Review of a minibinder against a bacterial HNH endonuclease

The binder covers a largely helical surface of a bacterial HNH endonuclease, running from a hydrophobic patch at the N-terminus, across a second helical stretch, to an adjoining loop. All structures and binding outcomes here are computer predictions, not measurements.

Target sequence: MAAWLYDKYPYIKSYLDKPKSLEELQRNVGKLEKGYEVHHIVEQTSAERDGYSREDIDAPDNLVRIPTLKHWEITGWYMAPRKDYSGLSPREYLRGKSWDVRRKVGLDALRKFEVLKP

Starting binder, 94 residues: QDEDEFSEEELYKLAYIFFKIFKRIADSYMIDEEYFSLDDDDDDDDDDDDDYYEFFYNFKTEFNEDKFHYKFSSDEGLSKLINYLDAFFDFMSQ

In silico complex, binder last:
């Protein structure tokens, strides 16, 4: 049991990171570090569904490195129906929306979950 | 620093922190009960979303924060908690 906690401790450490600037989050994309993973600002599932190209979705301007557990939490936020979206999930709200609207939602989510500085 | 330096009390506190974080994650996948039927018919054949909801619902009902110290202060209880946290981590790491 202790070995599991030692192995997974970096995921707690990264989850507790202070919010960072967008420039720092994007600069860190190339750095491999346990407890972090690459995250799409414009959520890839909704963008793929609406026909955006893989090139646009995976462009460096659309990528950040964030704590893994924050990525999981934000993913759940996108998937579930929300009162703030009149019973739509954020992912369903984004159907047919522009890239700029999707990016605003993505940045707002990163701020909501204390990854990106306000 | 030696990785075996955490005391049993410190290990329990880490498990508690994981538990709280994973509860927040599970909460992010849950919908308000009043909106559950707005998005899907109960006869819908898409099983993927049901797998997430059922897993997180079971996790939340099994691990009540108010009873955490009562339920997981023993070595047996802590081992059971770690097994659930490991299952949670494995489920999310797909």

Each variant is built on and compared with the reference, the best design so far. Mutations always refer to the binder.

1. The first variant combines L11M, S28T, I31P and L85M. Binder Leu11 touches target Ala2 and Leu5, Ser28 hydrogen-bonds to the target backbone at Glu73, Trp77 and Arg82, Ile31 meets target Pro81, and Leu85 meets target Trp4. Binding is predicted to resemble that of the reference, which stays. Thr28 keeps two of those bonds and reaches target Phe113, while the other replacements find the same or neighboring partners, suggesting an even exchange.

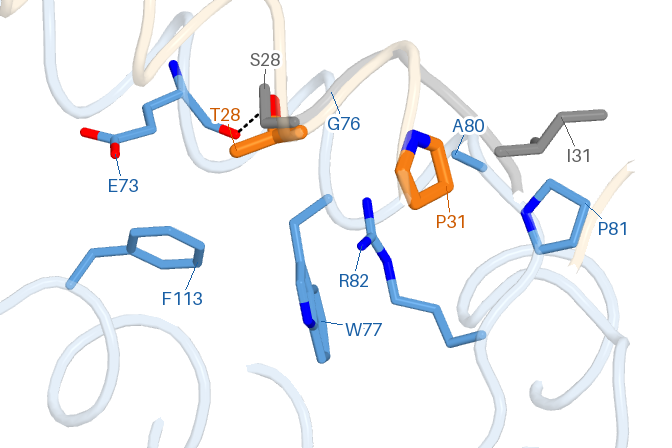
S28T and I31P near target Glu73, Trp77, Ala80 and Pro81, with old side chains gray, new ones orange and target residues blue. The close-ups each come from a single predicted structure, whose polar contacts are dashed; some don't hold up in repeat predictions, and the text doesn't count them.

2. F6L, F18Y and F22H replace phenylalanines that contact, respectively, target Tyr6, the Trp4/Leu5/Lys8/Ile12 patch and Leu69. Against the target, this form is expected to perform on a par with the reference and is not kept. Leu6 preserves the backbone bond to target Tyr6, Tyr18 loses only Leu5, and His22 leaves Leu69. None of these phenylalanines appears essential.

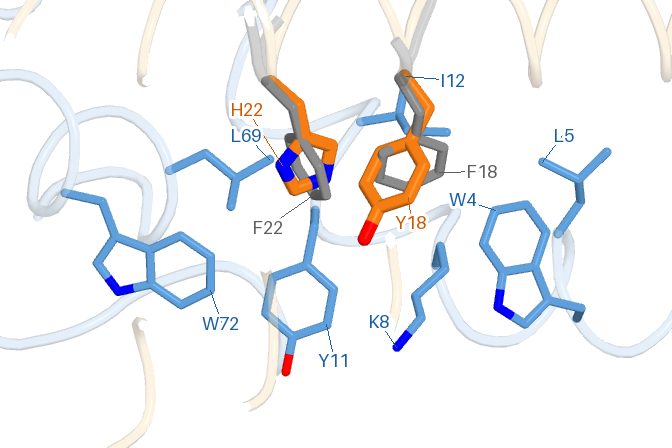
F18Y and F22H beside target Trp4, Lys8, Ile12, Leu69 and Trp72.

3. F18Q, Y29S, Y35I and S93Y come together. Binder Phe18 fills the patch around target Trp4, Tyr29 lies across target Thr75, Gly76 and Met79, Tyr35 meets target Lys83 and Gly87, and Ser93 is peripheral. The model makes this binder far looser than the reference, and it is dropped. Gln18 retains target Trp4 and Ile12, Ile35 shifts along the loop, and Ser29 and Tyr93 only graze the surface. A polar amide in a hydrophobic patch and the missing ring at 29 are both plausible costs.

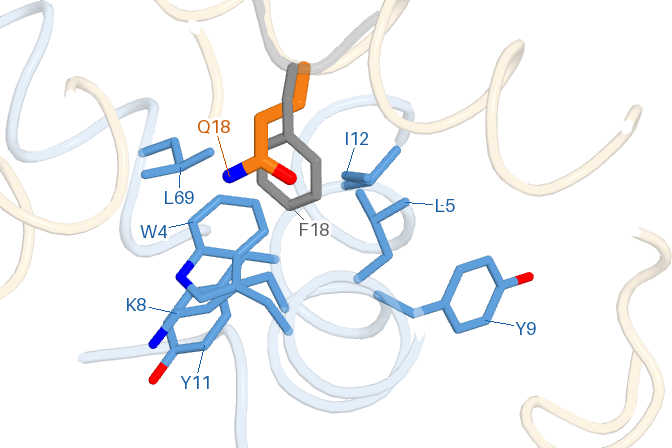
F18Q among target Trp4, Leu5, Lys8 and Ile12.

4. The next mutations are F18L, I31G, E33G and D48E. Binder Phe18 sits by target Trp4 and Ile31 by target Pro81, while the two acids have no lasting partners. Predicted binding surpasses that of the reference, and all four are carried forward. Leu18 touches target Trp4 and Ile12, as Gln18 did, but is nonpolar. Gly31 largely lets go and binder Asp32 now meets target Lys83, so a more flexible loop may also help. No mutation can be credited alone.

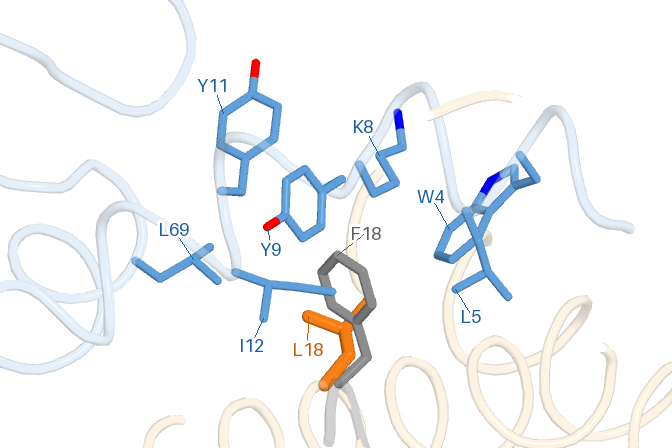
F18L among target Trp4, Leu5, Lys8 and Ile12.

5. L11Q, Y29L and D86S alter the contacts of binder Leu11 with target Ala2 and Leu5, Tyr29 with target Thr75, Gly76 and Met79, and Asp86 with target Trp4. This form is predicted to perform about as well as the reference, which stands. Gln11 and Ser86 keep their partners, whereas Leu29 reaches only Gly76. Either the smaller footprint costs little or another mutation offsets it.

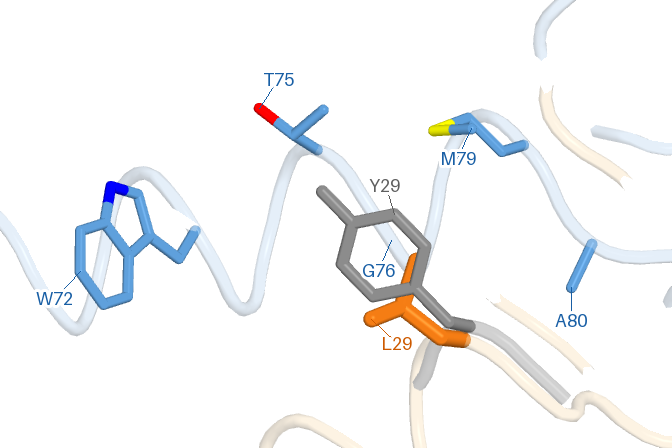
Y29L facing target Thr75, Gly76 and Met79.

6. E3P is paired with D86S. Binder Glu3 rests against target Tyr6, and Asp86 hydrogen-bonds to target Trp4. The binder is computed to be tighter, and it becomes the reference. Pro3 has no persistent contact in this model, and Ser86 stays against Trp4 without the bond. The contacts do not explain the gain, although both mutations remove charge from a very acidic binder.

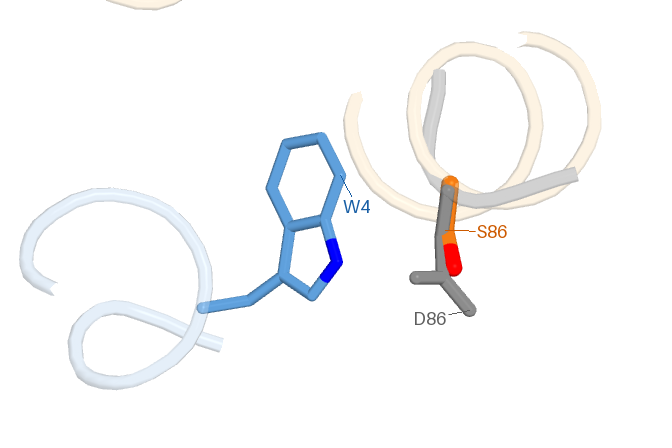
D86S next to target Trp4.

7. This variant carries L14I, F63V and I82V. Binder Leu14 touches target Tyr9 and Ile12, Ile82 nestles among target Met1, Trp4 and Leu5, and Phe63 lies off the interface. Modelled binding exceeds that of the reference, so all three are adopted. Ile14 keeps Tyr9, Val82 keeps all its partners, and binder Leu78 now reaches target Met1. The smaller valine may let its helix settle closer, though its effect is not isolated.

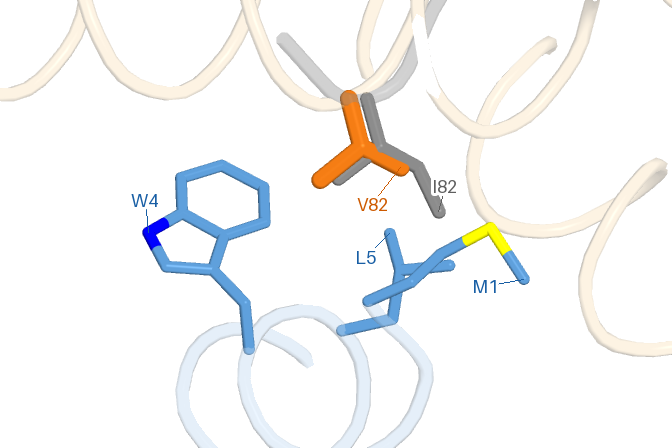
I82V beside target Met1, Trp4 and Leu5.

8. F6Y, I25L, M30K and D43N are tested together. Binder Phe6 contacts target Tyr6 and Tyr9, Ile25 spans target Leu69, Trp72 and Glu73, and Met30 and Asp43 contribute little directly. Against the target, this form is predicted to perform far worse than the reference and is discarded. The new tyrosine loses target Tyr9 and the backbone bond to target Tyr6, while Leu25 loses Leu69. Isoleucine's branching may fit this central site better, but the loss could arise at either place.

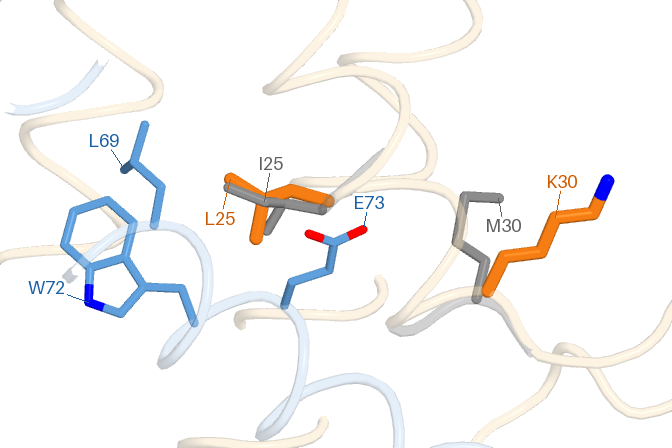
I25L and M30K, with target Leu69, Trp72 and Glu73.

9. Of the residues replaced in E5F, G31W, D46V and V82K, only Val82 is closely engaged, with target Met1, Trp4 and Leu5. The binder is expected to be looser than the reference and is set aside. Trp31 gains target Ala80 and Pro81, but Lys82 loses target Leu5, and binder Phe89 slips off target Trp4. A charged side chain probably suits this hydrophobic cluster poorly.

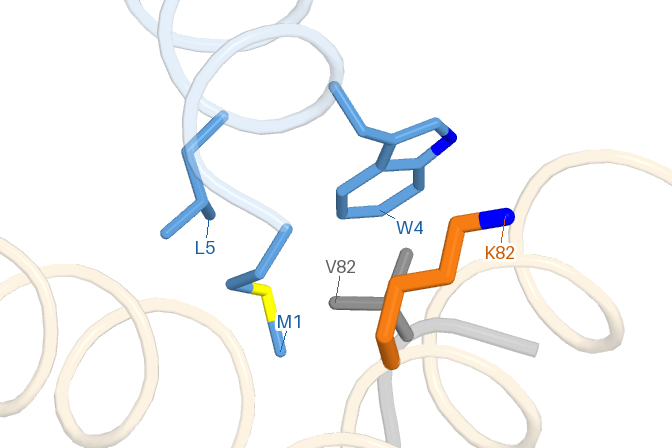
V82K beside target Met1, Trp4 and Leu5.

10. P3Y, R24Y and D44R follow. In the current reference, binder Pro3 contacts target Tyr6, Arg24 hydrogen-bonds to target Tyr15 and forms a salt bridge with target Glu73, and Asp44 lies near the like-charged target Glu92. Predicted binding trails that of the reference, which is retained. Tyr3 moves to target Tyr9, and Tyr24 only brushes the arginine's partners. Losing those polar links likely outweighs any relief of repulsion at 44.

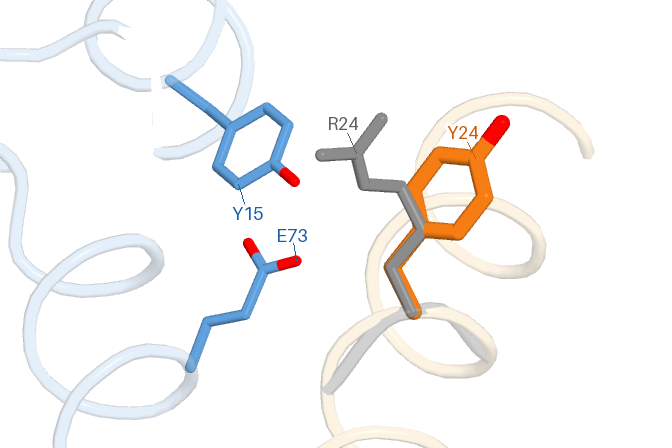
R24Y opposite target Tyr15 and Glu73.

11. The mutations here are D32E, D39E, F89K and M92G. Binder Asp32 holds the target loop from Pro81 to Lys83, Asp39 is unengaged, Phe89 touches target Trp4, Lys8, Tyr11 and Trp72, and Met92 also touches Trp72. This form performs far worse than the reference in the prediction and is not kept. Glu32 trades a backbone bond to target Pro81 for a salt bridge with Arg82, but Lys89 disengages and Gly92 leaves Trp72. Stripping nonpolar cover from the target's aromatic rings is the likeliest cause.

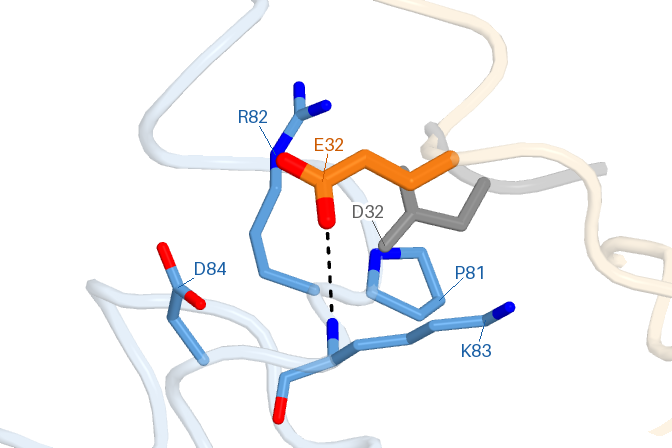
D32E along target Pro81, Arg82, Lys83 and Asp84.

12. F6L returns with D75E. Binder Phe6 touches target Tyr6 and Tyr9, and Asp75 skims target Met1. The binder is computed to be about as tight as the reference, which stays. Leu6 gives up Tyr9 but keeps its contact and backbone bond with target Tyr6, and Glu75 remains marginal. As in variant 2, a ring seems unnecessary at 6.

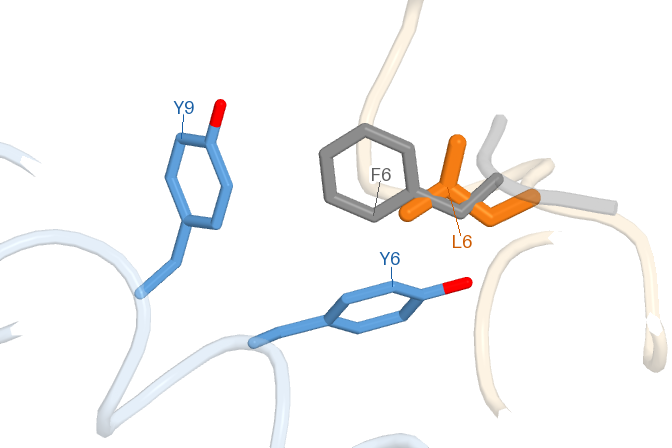
F6L beside target Tyr6 and Tyr9.

13. S28A, Y29L and Y35F each remove a hydroxyl. Binder Ser28 donates a hydrogen bond to the backbone of target Glu73, Tyr29 covers target Thr75, Gly76 and Met79, and Tyr35 no longer has a partner. Binding is predicted to fall short of the reference, and the variant is dropped. Ala28 cannot make that bond, and Leu29 again touches only Gly76. Since Y29L was tolerated in variant 5, the lost bond is a reasonable suspect, though the backgrounds differ.

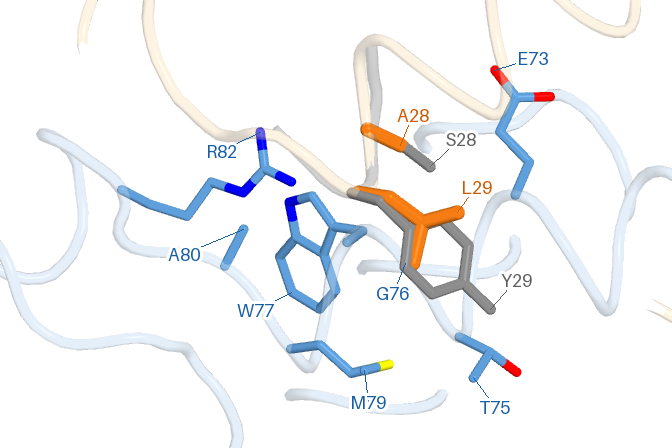
S28A and Y29L near target Glu73, Thr75, Gly76 and Met79.

14. Y35F and D75E change a free loop residue and one at the fringe of target Met1. Against the target, this form is expected to match the reference, which is unchanged. Phe35 only grazes target Pro81, and Glu75 stays peripheral. This suggests that the loss in variant 13 came from positions 28 and 29.

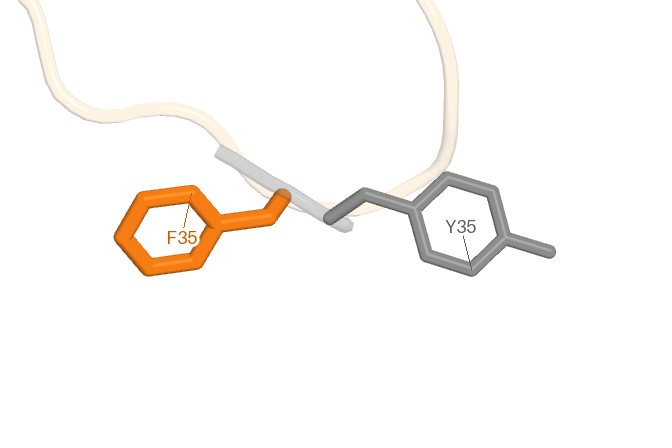
Y35F, with no target residue near enough to be drawn.

15. G31R, V82M, F89V and M92Q are combined. Binder Gly31 hovers by the target loop, Val82 touches target Met1, Trp4 and Leu5, Phe89 bridges target Trp4 and Trp72, and Met92 adjoins Trp72. The model gives a looser binder than the reference, and it is not adopted. Arg31 reaches target Pro81 and Gln92 hydrogen-bonds to Trp72, but Met82 retains only Trp4 and Val89 only Trp72. The added contacts apparently cannot replace the lost hydrophobic fit.

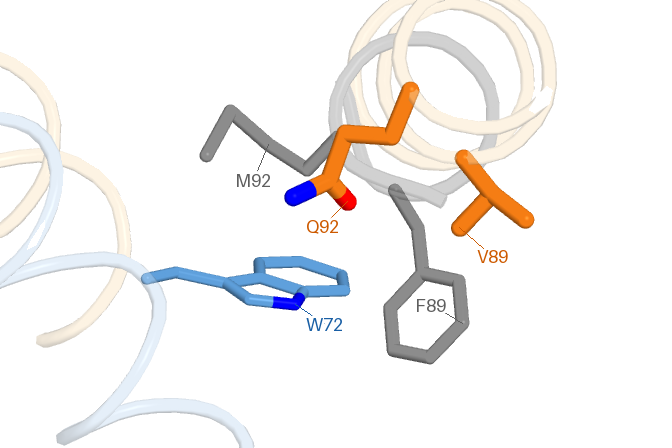
F89V and M92Q near target Trp72, with the old binder superposed on the new pose.

16. In F36M, D49E and D75L, binder Phe36 rests on target Pro81, while Asp49 and Asp75 only skirt target Met79 and Met1. Computed binding is similar to that of the reference, which stands. Met36 loosens its contact, and the other two remain at the edge. These rim positions seem to contribute little.

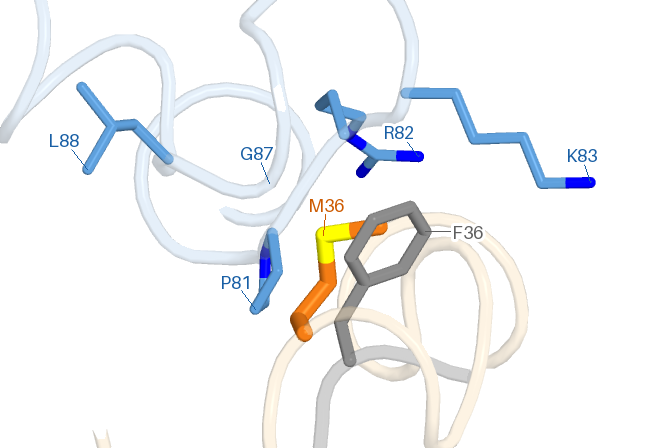
F36M by the target loop at Pro81, Arg82 and Lys83.

17. Y29E, Y52F and L85K replace binder Tyr29 and Tyr52, which share target Met79, and Leu85, which lies against target Trp4. This form is predicted to perform far worse than the reference and is discarded. The model cannot place it reliably, so its contacts are unknown. Putting charges at two largely nonpolar contacts is a plausible cause.

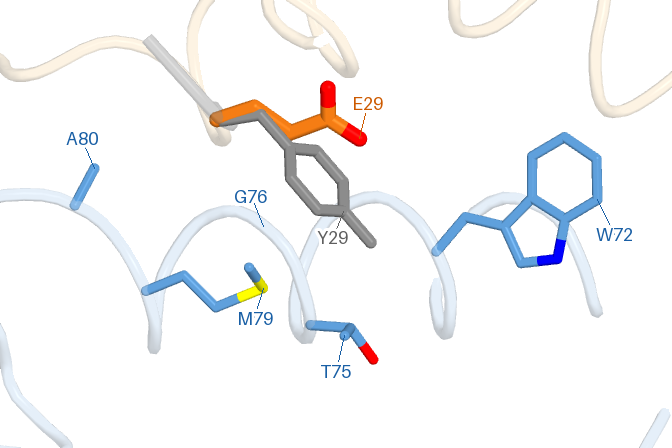
Y29E with target Trp72, Thr75, Gly76 and Met79.

18. I14N, F22L and S86T change binder Ile14 at target Tyr9, Phe22 at target Leu69, and Ser86, which touches and hydrogen-bonds to target Trp4 in the current reference. The binder is expected to be looser, and the reference stays. Asn14 meets Leu5 and Tyr9, Leu22 recedes, Thr86 keeps only the bond, and binder Phe6 loses target Tyr6. Because His22 also left Leu69 without evident cost, the polar residue at 14 or the shifted N-terminal loop may matter more.

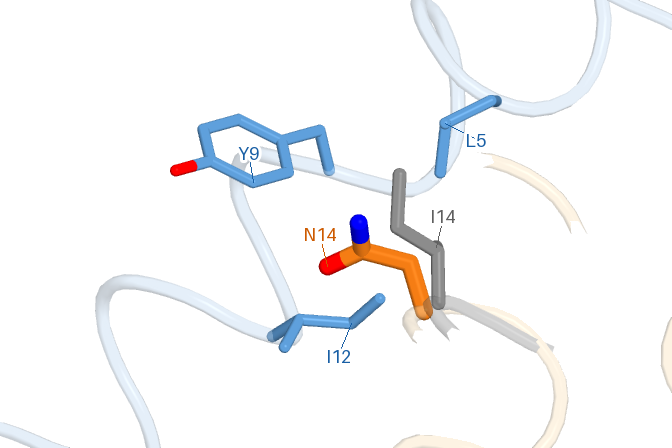
I14N among target Leu5, Tyr9 and Ile12.

The best design is variant 7, carrying E3P, L14I, F18L, I31G, E33G, D48E, F63V, I82V and D86S. It is predicted to bind far better than the start, with a confidently modelled interface.

Final sequence: QDPDEFSEEELYKIAYILFKIFKRIADSYMGDGEYFSLDDDDDDDDDEDDDYYEFFYNFKTEVNEDKFHYKFSSDEGLSKLVNYLSAFFDFMSQ

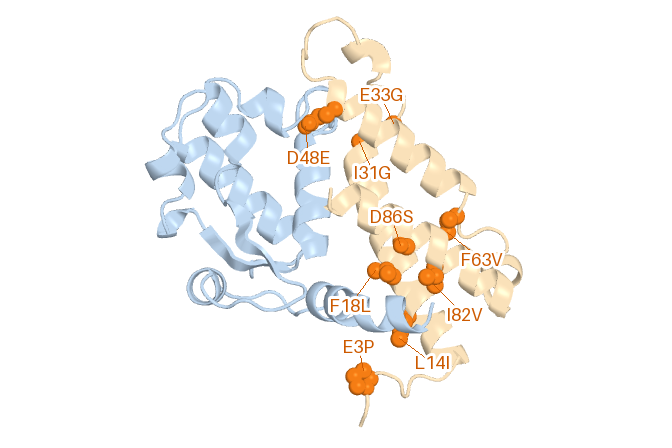
The final complex, with the target pale blue, the binder pale orange and side chains that differ from the start as orange spheres.

The predictions favor nonpolar cover for the target's N-terminal helix, though every inference rests on combined mutations. Compact aliphatic residues at binder positions 14, 18 and 82 suit target Trp4, Leu5, Tyr9 and Ile12. Leu85 adds cover on Trp4, and the large ring of Phe89 spans Trp4 to Trp72, with Met92 alongside.

At the center, they favor binder Ile25 against target Leu69 and Trp72, next to the unvaried Ile21. Binder Arg24 pairs with target Tyr15 and Glu73, a small hydroxyl residue at 28 bonds to the Glu73 backbone, and Tyr29 covers target Gly76 and Met79, where leucine gives mixed results. Binder Gly31 and Asp32 lie along the target loop.

Positions 11, 35, 36, 49 and 75 tolerate the substitutions tried, and position 6 accepts leucine. The predictions argue against charges at 29, 82, 85 and 89, polar amides at 14 and 18, and giving up central contacts for new ones at the rim.